# Substitutions in a Nanobody Directed against Endoribonuclease Nob1

The target is the euryarchaeal endoribonuclease Nob1: MANKIFVLDTSVFILGYDVGGMKAVTVPEVVDELLGKKKVFLDIAVEKGLRIEESRKESIKRVKKIAKETGDIEKLSSTDISLLAKAIDCGEDAIVLSDDYAIQNVCSKFGMQFEGIQQGEIKRDIIWKKRCVGCKRIYETGDICPICGSKLKIKMVKKDERYK

The starting nanobody, numbered sequentially along its chain, is: EVQLVESGGGVVQPGGSLRLSCAASGFTFSDYNMYWYRQAAGIERELIAAILTDGITAYVDSVKGRFTISRDNSENTMYLQMNSLRAEDTGLYYCARLHYERRGRNLEPVVDSWGQGTLVTVSS

Folding the sequences together gives this model.
Amino acid sequence: MANKIFVLDTSVFILGYDVGGMKAVTVPEVVDELLGKKKVFLDIAVEKGLRIEESRKESIKRVKKIAKETGDIEKLSSTDISLLAKAIDCGEDAIVLSDDYAIQNVCSKFGMQFEGIQQGEIKRDIIWKKRCVGCKRIYETGDICPICGSKLKIKMVKKDERYK
Amino acid sequence: EVQLVESGGGVVQPGGSLRLSCAASGFTFSDYNMYWYRQAAGIERELIAAILTDGITAYVDSVKGRFTISRDNSENTMYLQMNSLRAEDTGLYYCARLHYERRGRNLEPVVDSWGQGTLVTVSS
């Protein structure tokens, strides 16, 4: 099982998403955006282990280059660029948590994983299903896989992933 | 000089209530987010509640719904109303002004100073 690193955008802290138990990181530019407003959720997250790390200059340059080539550079703030760069720093294990479509589009073009968030209900293009731990088949209900007999566990499944 | 003085602690039975106060001086109180911490014996201080300059509040899960943080900027005072107190709420309660400092490539939270705190004892 791969260890995932969650890269948190400003929207996580505005919505008050609980980051307890996550291996999580954000960038100083997100912290700067939260001063005097929704910073309390950030402060709590840091107490629960959230790290605040600068992005590498090389990764920032790479984000800017690709965003220029795709025509997305004008739609990304400096904070967005730093956040995407941090996801590059974290490598293949990174999952970017953001509701911003511009960030999501760039993640798709980089081949980076991303997820959306909504406080109090998970309703995005991520849905909750049950997955067999043995054969990986996906079901809507039940506790035991009817094919292989293994346990079914609740898992997030991206709604936009191909079905059928 | 920044000073934060906590008061209002005492001995209370489970299910009881206490109201803590934090008197601030030496800075423009209304410009700063303010925080309550607590420390039980043998445990590190933990952040439990915060109130922003614009009045937005947040709480850790263990106190949410039972504790209410508030501030009165005209009196340079922050409050913590504690209801439905439990034995595990026993400890020293501190108010704090938190800021972030760069340490290497990381930003880390730093409290300017710690006062003596106010003791809350919940005994059955």
């Amino acid at each position: 099982m791969a260890n995932k690193i969650f890269v948190l955008d400003t929207s996580v802290f505005i919505l008050g998403y609980d980051v307890g138990g996550m291996k999580a990181v954000t960038v100083p530019e997100v912290v700067d955006e939260l001063l005097g407003k929704k910073k309390v959720f950030l402060d709590i997250a840091v107490e629960k282990g959230l790290r605040i790390e600068e992005s590498r200059k090389e990764s920032i340059k790479r984000v800017k280059k690709i965003a220029k080539e795709t025509g997305d550079i004008e739609k990304l703030s400096s904070t967005d660029i730093s956040l995407l760069a941090k996801a590059i720093d974290c490598g293949e294990d990174a999952i970017v948590l953001s509701d911003d479509y511009a960030i999501q589009n760039v993640c798709s073009k980089f081949g980076m994983q991303f997820e959306g968030i909504q406080q109090g209900e998970i309703k995005r293009d991520i849905i909750w299903k049950k997955r067999c731990v043995g054969c990986k088949r996906i079901y809507e209900t039940g506790d035991i896989c009817p094919i292989c007999g293994s346990k079914l566990k609740i898992k997030m499944v991206k709604k936009d992933e191909r079905y059928k | 000089e920044v000073q934060l003085v906590e008061s209002g602690g005492g001995v209370v039975q489970p299910g009881g209530s206490l109201r803590l106060s934090c008197a601030a001086s030496g800075f423009t109180f209304s410009d700063y987010n303010m925080y309550w911490y607590r420390q039980a014996a043998g445990i590190e201080r933990e952040l439990i509640a915060a109130i922003l300059t614009d009045g937005i509040t947040a709480y850790v899960d263990s106190v949410k719904g039972r504790f209410t943080i508030s501030r009165d900027n005209s009196e340079n005072t922050m409050y913590l109303q504690m209801n439905s107190l439990r034995a595990e709420d026993t400890g020293l309660y501190y108010c704090a002004r938190l800021h972030y400092e760069r340490r290497g490539r990381n930003l880390e939270p730093v409290v300017d100073s710690w006062g003596q705190g106010t003791l809350v004892t919940v005994s059955s």

All structures and binding outcomes here are computed predictions rather than measurements.

## 1. T53Y+R102W

In the starting template, CDR2 residue T53 has no steady partner, while CDR3 residue R102 forms a salt bridge with target E54. As for T53Y+R102W, it is predicted to bind more loosely, and the template stays. No reliable pose emerges. Loss of the charge pair is a plausible cause, although the substitutions cannot be separated.

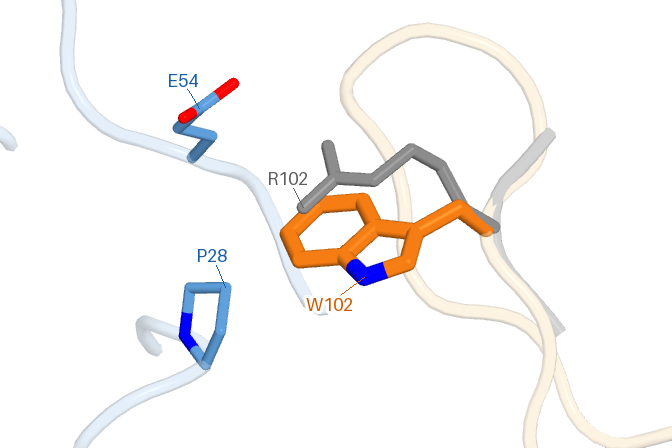
R102W near target P28 and E54, with the old side chain gray, the new one orange and target residues blue. Only one of the repeated predictions is pictured each time, with dashes for its possible hydrogen bonds; some don't hold up in repeat predictions, and the text doesn't count them.

## 2. L98M

Binder L98, in CDR3, rests against D43 on a target helix. Checked in silico, L98M looks like an upgrade and becomes the template. Methionine keeps that contact, while binder L47 gains a backbone hydrogen bond to target E47 and binder Y100 reaches target L42. The flexible, unbranched chain may let the surfaces settle together.

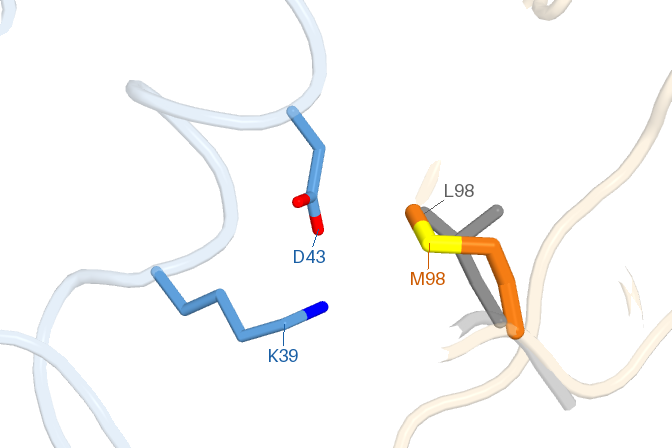
L98M beside target K39 and D43.

## 3. A50K+Y59W

In CDR2, A50 lies against target V40, and Y59 grazes target I44. Introducing A50K+Y59W is expected to lower binding sharply, so neither is kept. The variant cannot be placed with confidence. A long, charged lysine probably fits poorly where a methyl group meets valine, though tryptophan may contribute.

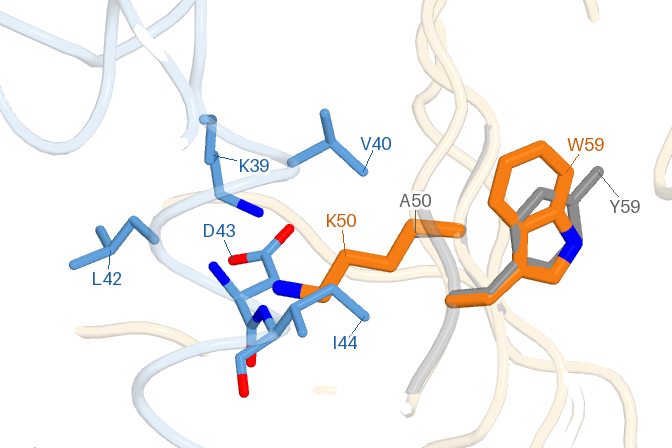
A50K+Y59W laid onto the template's pose, near target V40, D43 and I44.

## 4. L107I

CDR3 residue L107 contacts target P28 and I52 and shares a backbone hydrogen bond with the latter. With L107I, the modelled complex seems just as tightly bound, and leucine stays. Isoleucine preserves these interactions, suggesting that either aliphatic shape fits, even though some packing lapses elsewhere.

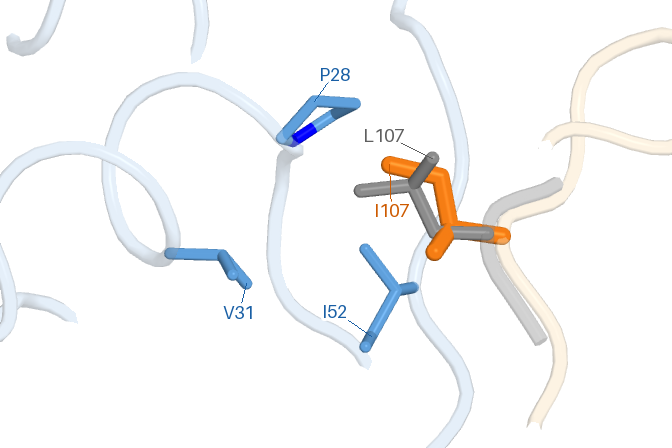
L107I among target P28, V31 and I52.

## 5. M98V+L107N

Binder M98 touches target D43, and binder L107 covers the nonpolar target residues P28 and I52. The M98V+L107N form is predicted to grip far less tightly and is dropped. Its pose is unresolved. Asparagine may bring an unsatisfied polar group into a hydrophobic patch, and valine may be too short to replace methionine.

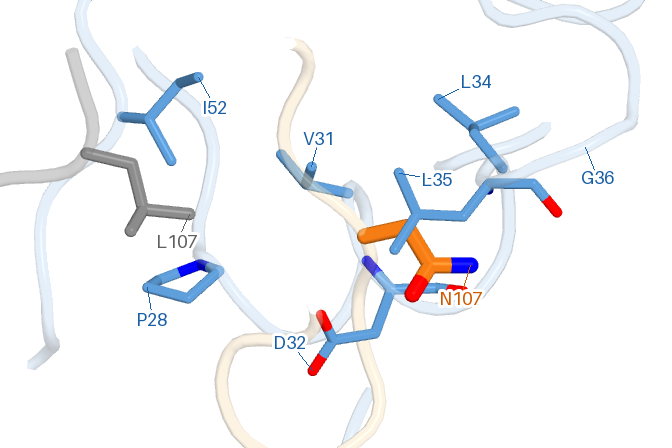
L107N laid onto the template's pose, near target P28, V31 and I52.

## 6. L52I+Y100L+R105Y+L107F

CDR2 residue L52 contacts target K37 and V40. In CDR3, Y100 hydrogen-bonds to target D43 amid K39, L42, V46 and I52; R105 bonds to the target backbone at E54 and S55; and L107 meets target P28 and I52. The model suggests that L52I+Y100L+R105Y+L107F leaves affinity far lower than before, and the template stands. No dependable pose results. Leucine lacks tyrosine's ring and hydroxyl, making Y100L a reasonable but unproven suspect.

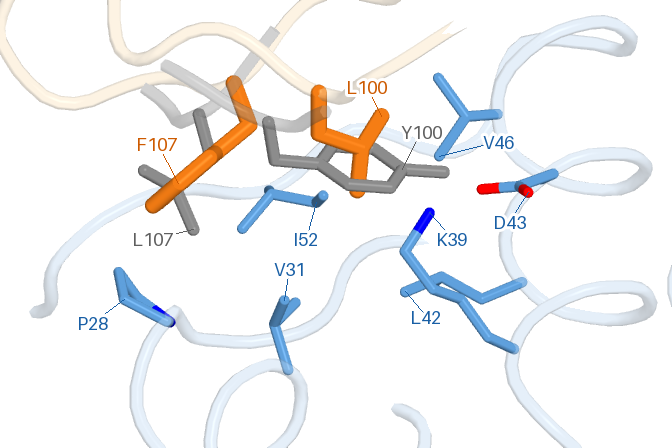
Y100L and L107F with target P28, L42, D43, V46 and I52.

## 7. A58Y+Y59M+M98Q+Y100L

CDR2 residue A58 nestles against target V40, F41 and I44, and binder Y59 brushes that isoleucine. Binder M98 and Y100 both engage target D43. Regarding A58Y+Y59M+M98Q+Y100L, the prediction is much looser binding, and it is discarded. Its placement is uncertain, but crowding at binder position 58 and loss of the Y100 hydrogen bond could each contribute.

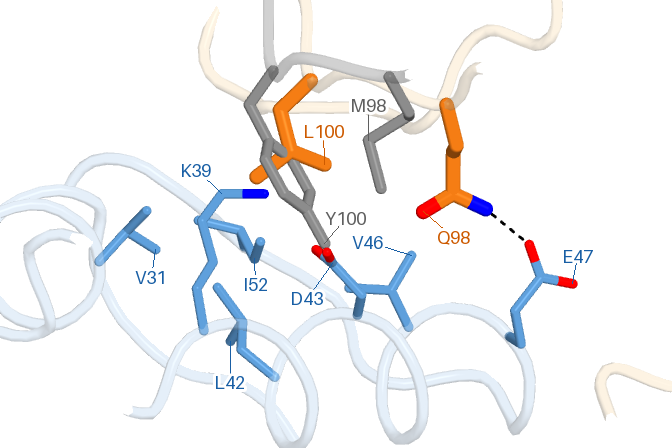
Y100L and M98Q near target K39, D43, V46 and E47.

## 8. R105G+L107M

Binder R105 holds target E54 and S55, while binder L107 sits on target P28 and I52. Evaluated computationally, R105G+L107M appears to be an improvement and becomes the template. Glycine retains only the backbone hydrogen bond with target E54, whereas methionine keeps leucine's interactions and adds target V31. Binder Y100 also reaches V31, although some packing on target D43 and I44 is lost. Fuller coverage of the hydrophobic patch may explain the gain, but neither substitution is tested alone.

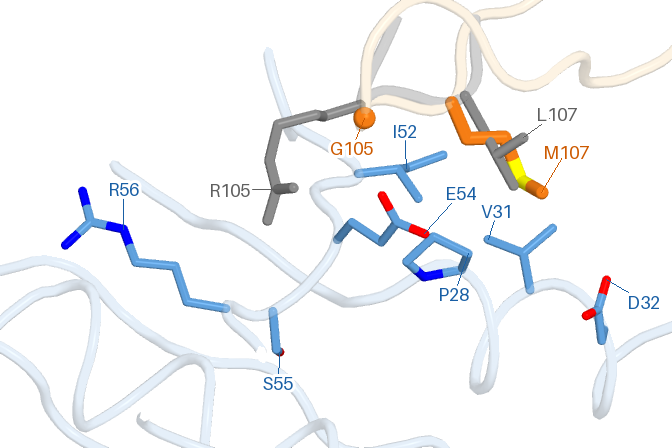
R105G+L107M with target P28, V31, I52 and E54.

## 9. Y59F

Binder Y59 only skims target I44. Introducing Y59F is predicted to leave binding intact, and tyrosine is retained. Phenylalanine makes the same marginal contact, so the hydroxyl seems dispensable.

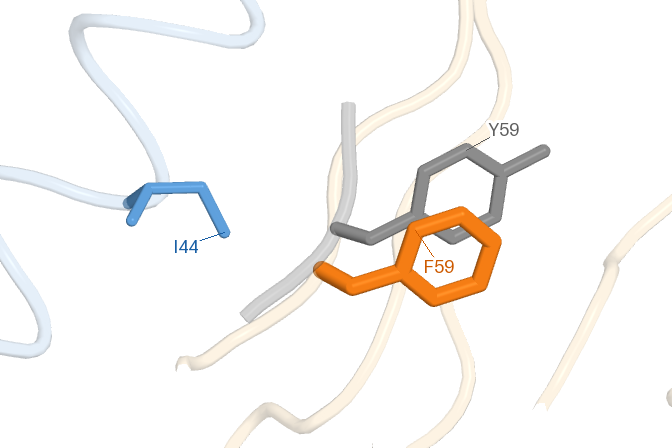
Y59F beside target I44.

## 10. R102Y

Binder R102 leans on target P28 and pairs with the carboxylate of target E54. With R102Y, the computed complex seems far more loosely bound, so arginine stays. Tyrosine touches both residues but cannot form the salt bridge. Because this substitution is made alone, it suggests that the position needs charge pairing more than packing.

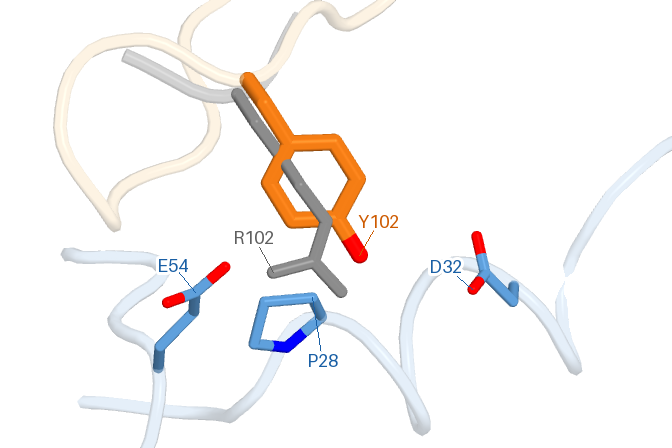
R102Y near target P28, D32 and E54.

## 11. I56S+H99P+N106T+M107L

CDR2 residue I56 contacts target K38. In CDR3, H99 has no stable partner, N106 lightly touches target residues 52 to 54, and M107 covers target P28, V31 and I52. The I56S+H99P+N106T+M107L form is expected to grip much less tightly and is set aside. No clear binding mode emerges. Since earlier templates tolerate L107, likelier causes are proline distorting CDR3 or serine removing nonpolar surface.

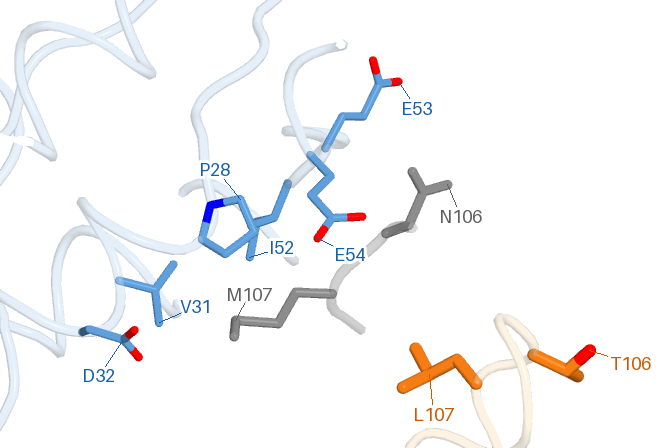
M107L and N106T laid onto the template's pose, near target P28, V31, I52 and E53.

## 12. A50Y

Binder A50 now makes only glancing contact with target V40 and D43. The model suggests that A50Y leaves affinity much lower, and alanine remains. The pose is again uncertain. Together with the earlier lysine variant, this implies that there is little room here against the target helix, however light alanine's contact.

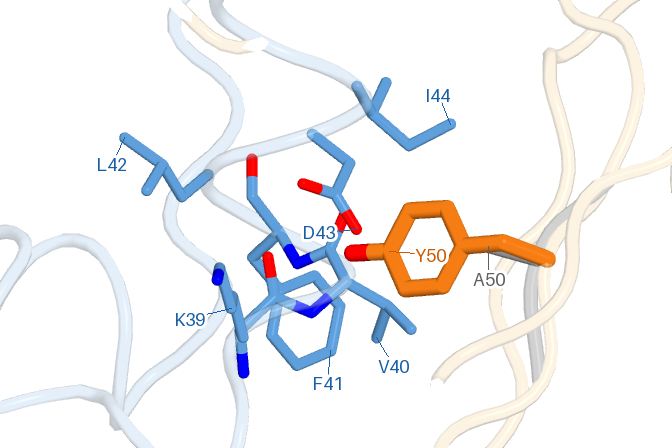
A50Y laid onto the template's pose, facing target V40, D43 and I44.

## 13. L52S+I56L

Binder L52 lies along target K38, K39 and V40, and binder I56 shares the K38 contact. As for L52S+I56L, it is predicted to bind far more tightly and becomes the template. Serine touches target K37, while L56 spreads across target K38, V40 and F41. Binder L47, A58 and M98 gain contacts with target I44, F41 and D43, respectively. The smaller residue at 52 may let CDR2 seat better on the helix, though the gain belongs to the pair.

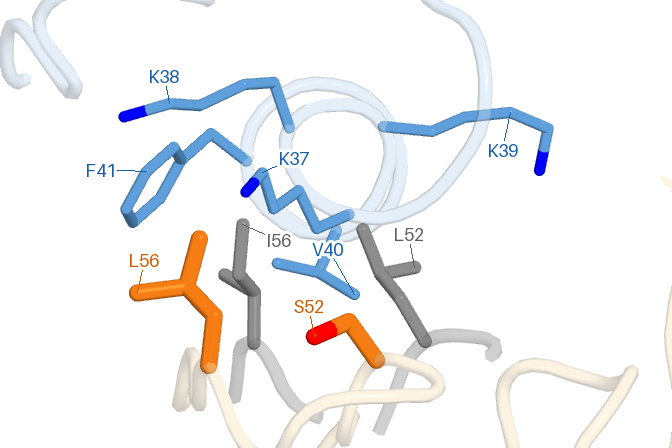
L52S+I56L with target K37, K38, V40 and F41.

## 14. I51S+M98R

CDR2 residue I51 scarcely reaches target V40, and binder M98 rests on target D43. Checked in silico, I51S+M98R looks like an even trade and is not adopted. Serine remains peripheral, while arginine forms salt bridges with target D43 and E47. Binder L47, however, loses its contact with target I44 and its backbone hydrogen bond to target E47. These losses, or the cost of stripping water from the charges, may offset the new bridges.

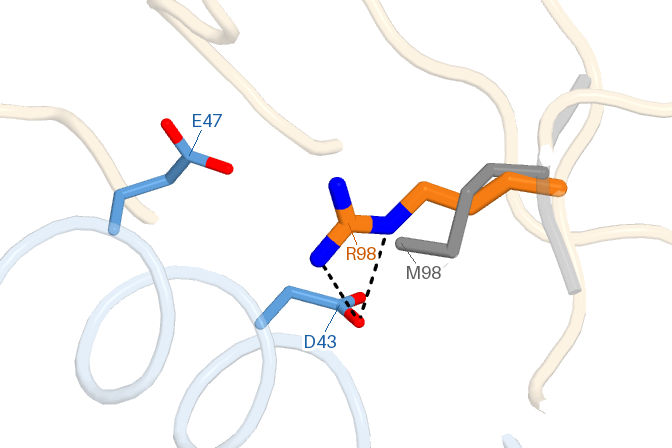
M98R with target D43 and E47.

## 15. L56I+G105R+N106R+M107L

Binder L56 contacts target K38, V40 and F41. In CDR3, G105 bonds to the backbone of target E54, N106 grazes target I52 and E53, and M107 covers target P28, V31 and I52. Introducing L56I+G105R+N106R+M107L is predicted to raise binding, and it becomes the template.

R106 forms a salt bridge with target E53 and lies against the like-charged target R51. R105 adds contacts with target E54 and R56, despite nearby positive charge. I56 trades target V40 for K37, and L107 gives up target V31. Closer engagement of the target strand plausibly outweighs these costs, but no substitution is isolated.

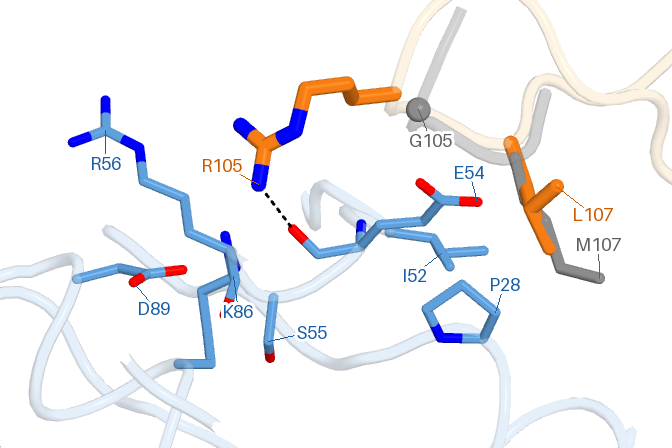
G105R and M107L near target P28, I52, E54 and R56.

## 16. Y35N+Y59F

CDR1 residue Y35 touches and hydrogen-bonds to target D43, while binder Y59 brushes target I44. With Y35N+Y59F, the modelled complex seems about as tightly bound, and the template is unchanged. Asparagine makes no lasting contact, and phenylalanine stays marginal. The lost bond may be expendable because binder Y100 also engages target D43.

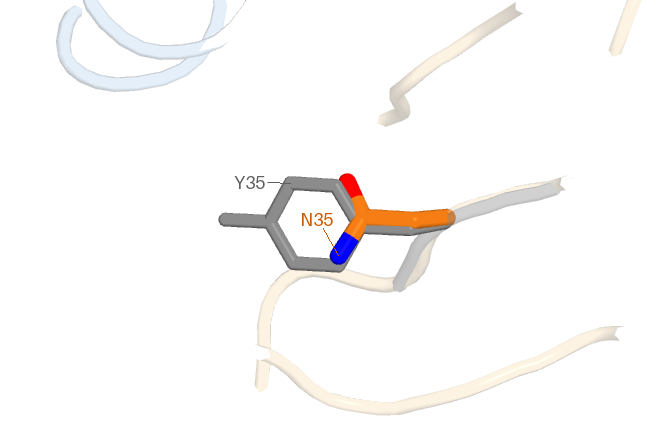
Y35N with the template laid onto the variant's pose, and no target residue close enough to be drawn.

## The resulting design and what the predictions favor

The best design is variant 15, with the sequence: EVQLVESGGGVVQPGGSLRLSCAASGFTFSDYNMYWYRQAAGIERELIAAISTDGITAYVDSVKGRFTISRDNSENTMYLQMNSLRAEDTGLYYCARMHYERRGRRLEPVVDSWGQGTLVTVSS

It differs from the start by L52S+L98M+N106R and is predicted to bind far better, through a confidently modelled interface.

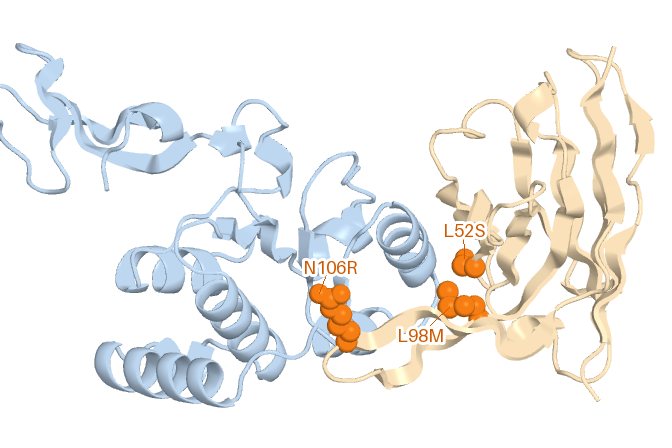
The final complex, with the target pale blue, the binder pale orange and side chains that differ from the start as orange spheres.

The predictions favor a binder that engages both a helix and a strand of Nob1. Against the helix spanning target K37 to K48, they favor alanine at binder position 50 and probably 58, serine at 52 alongside an aliphatic residue at 56, and methionine over leucine at 98. Framework L47 adds packing, and binder Y100 combines nonpolar contacts with a hydrogen bond to target D43, although it is never replaced alone.

Along the strand, they favor arginines at binder positions 102 and 106, opposite target E54 and E53, with firmer evidence for 102. Binder positions 105 and 107 supply backbone hydrogen bonds, and 107 suits leucine, isoleucine or methionine. Positions 35 and 59 appear more forgiving.

The clearest things to avoid are bulk at binder position 50 and an uncharged aromatic residue at 102. Tyrosine at 58, proline at 99, leucine at 100 and asparagine at 107 are also suspect, though each is seen only in combination.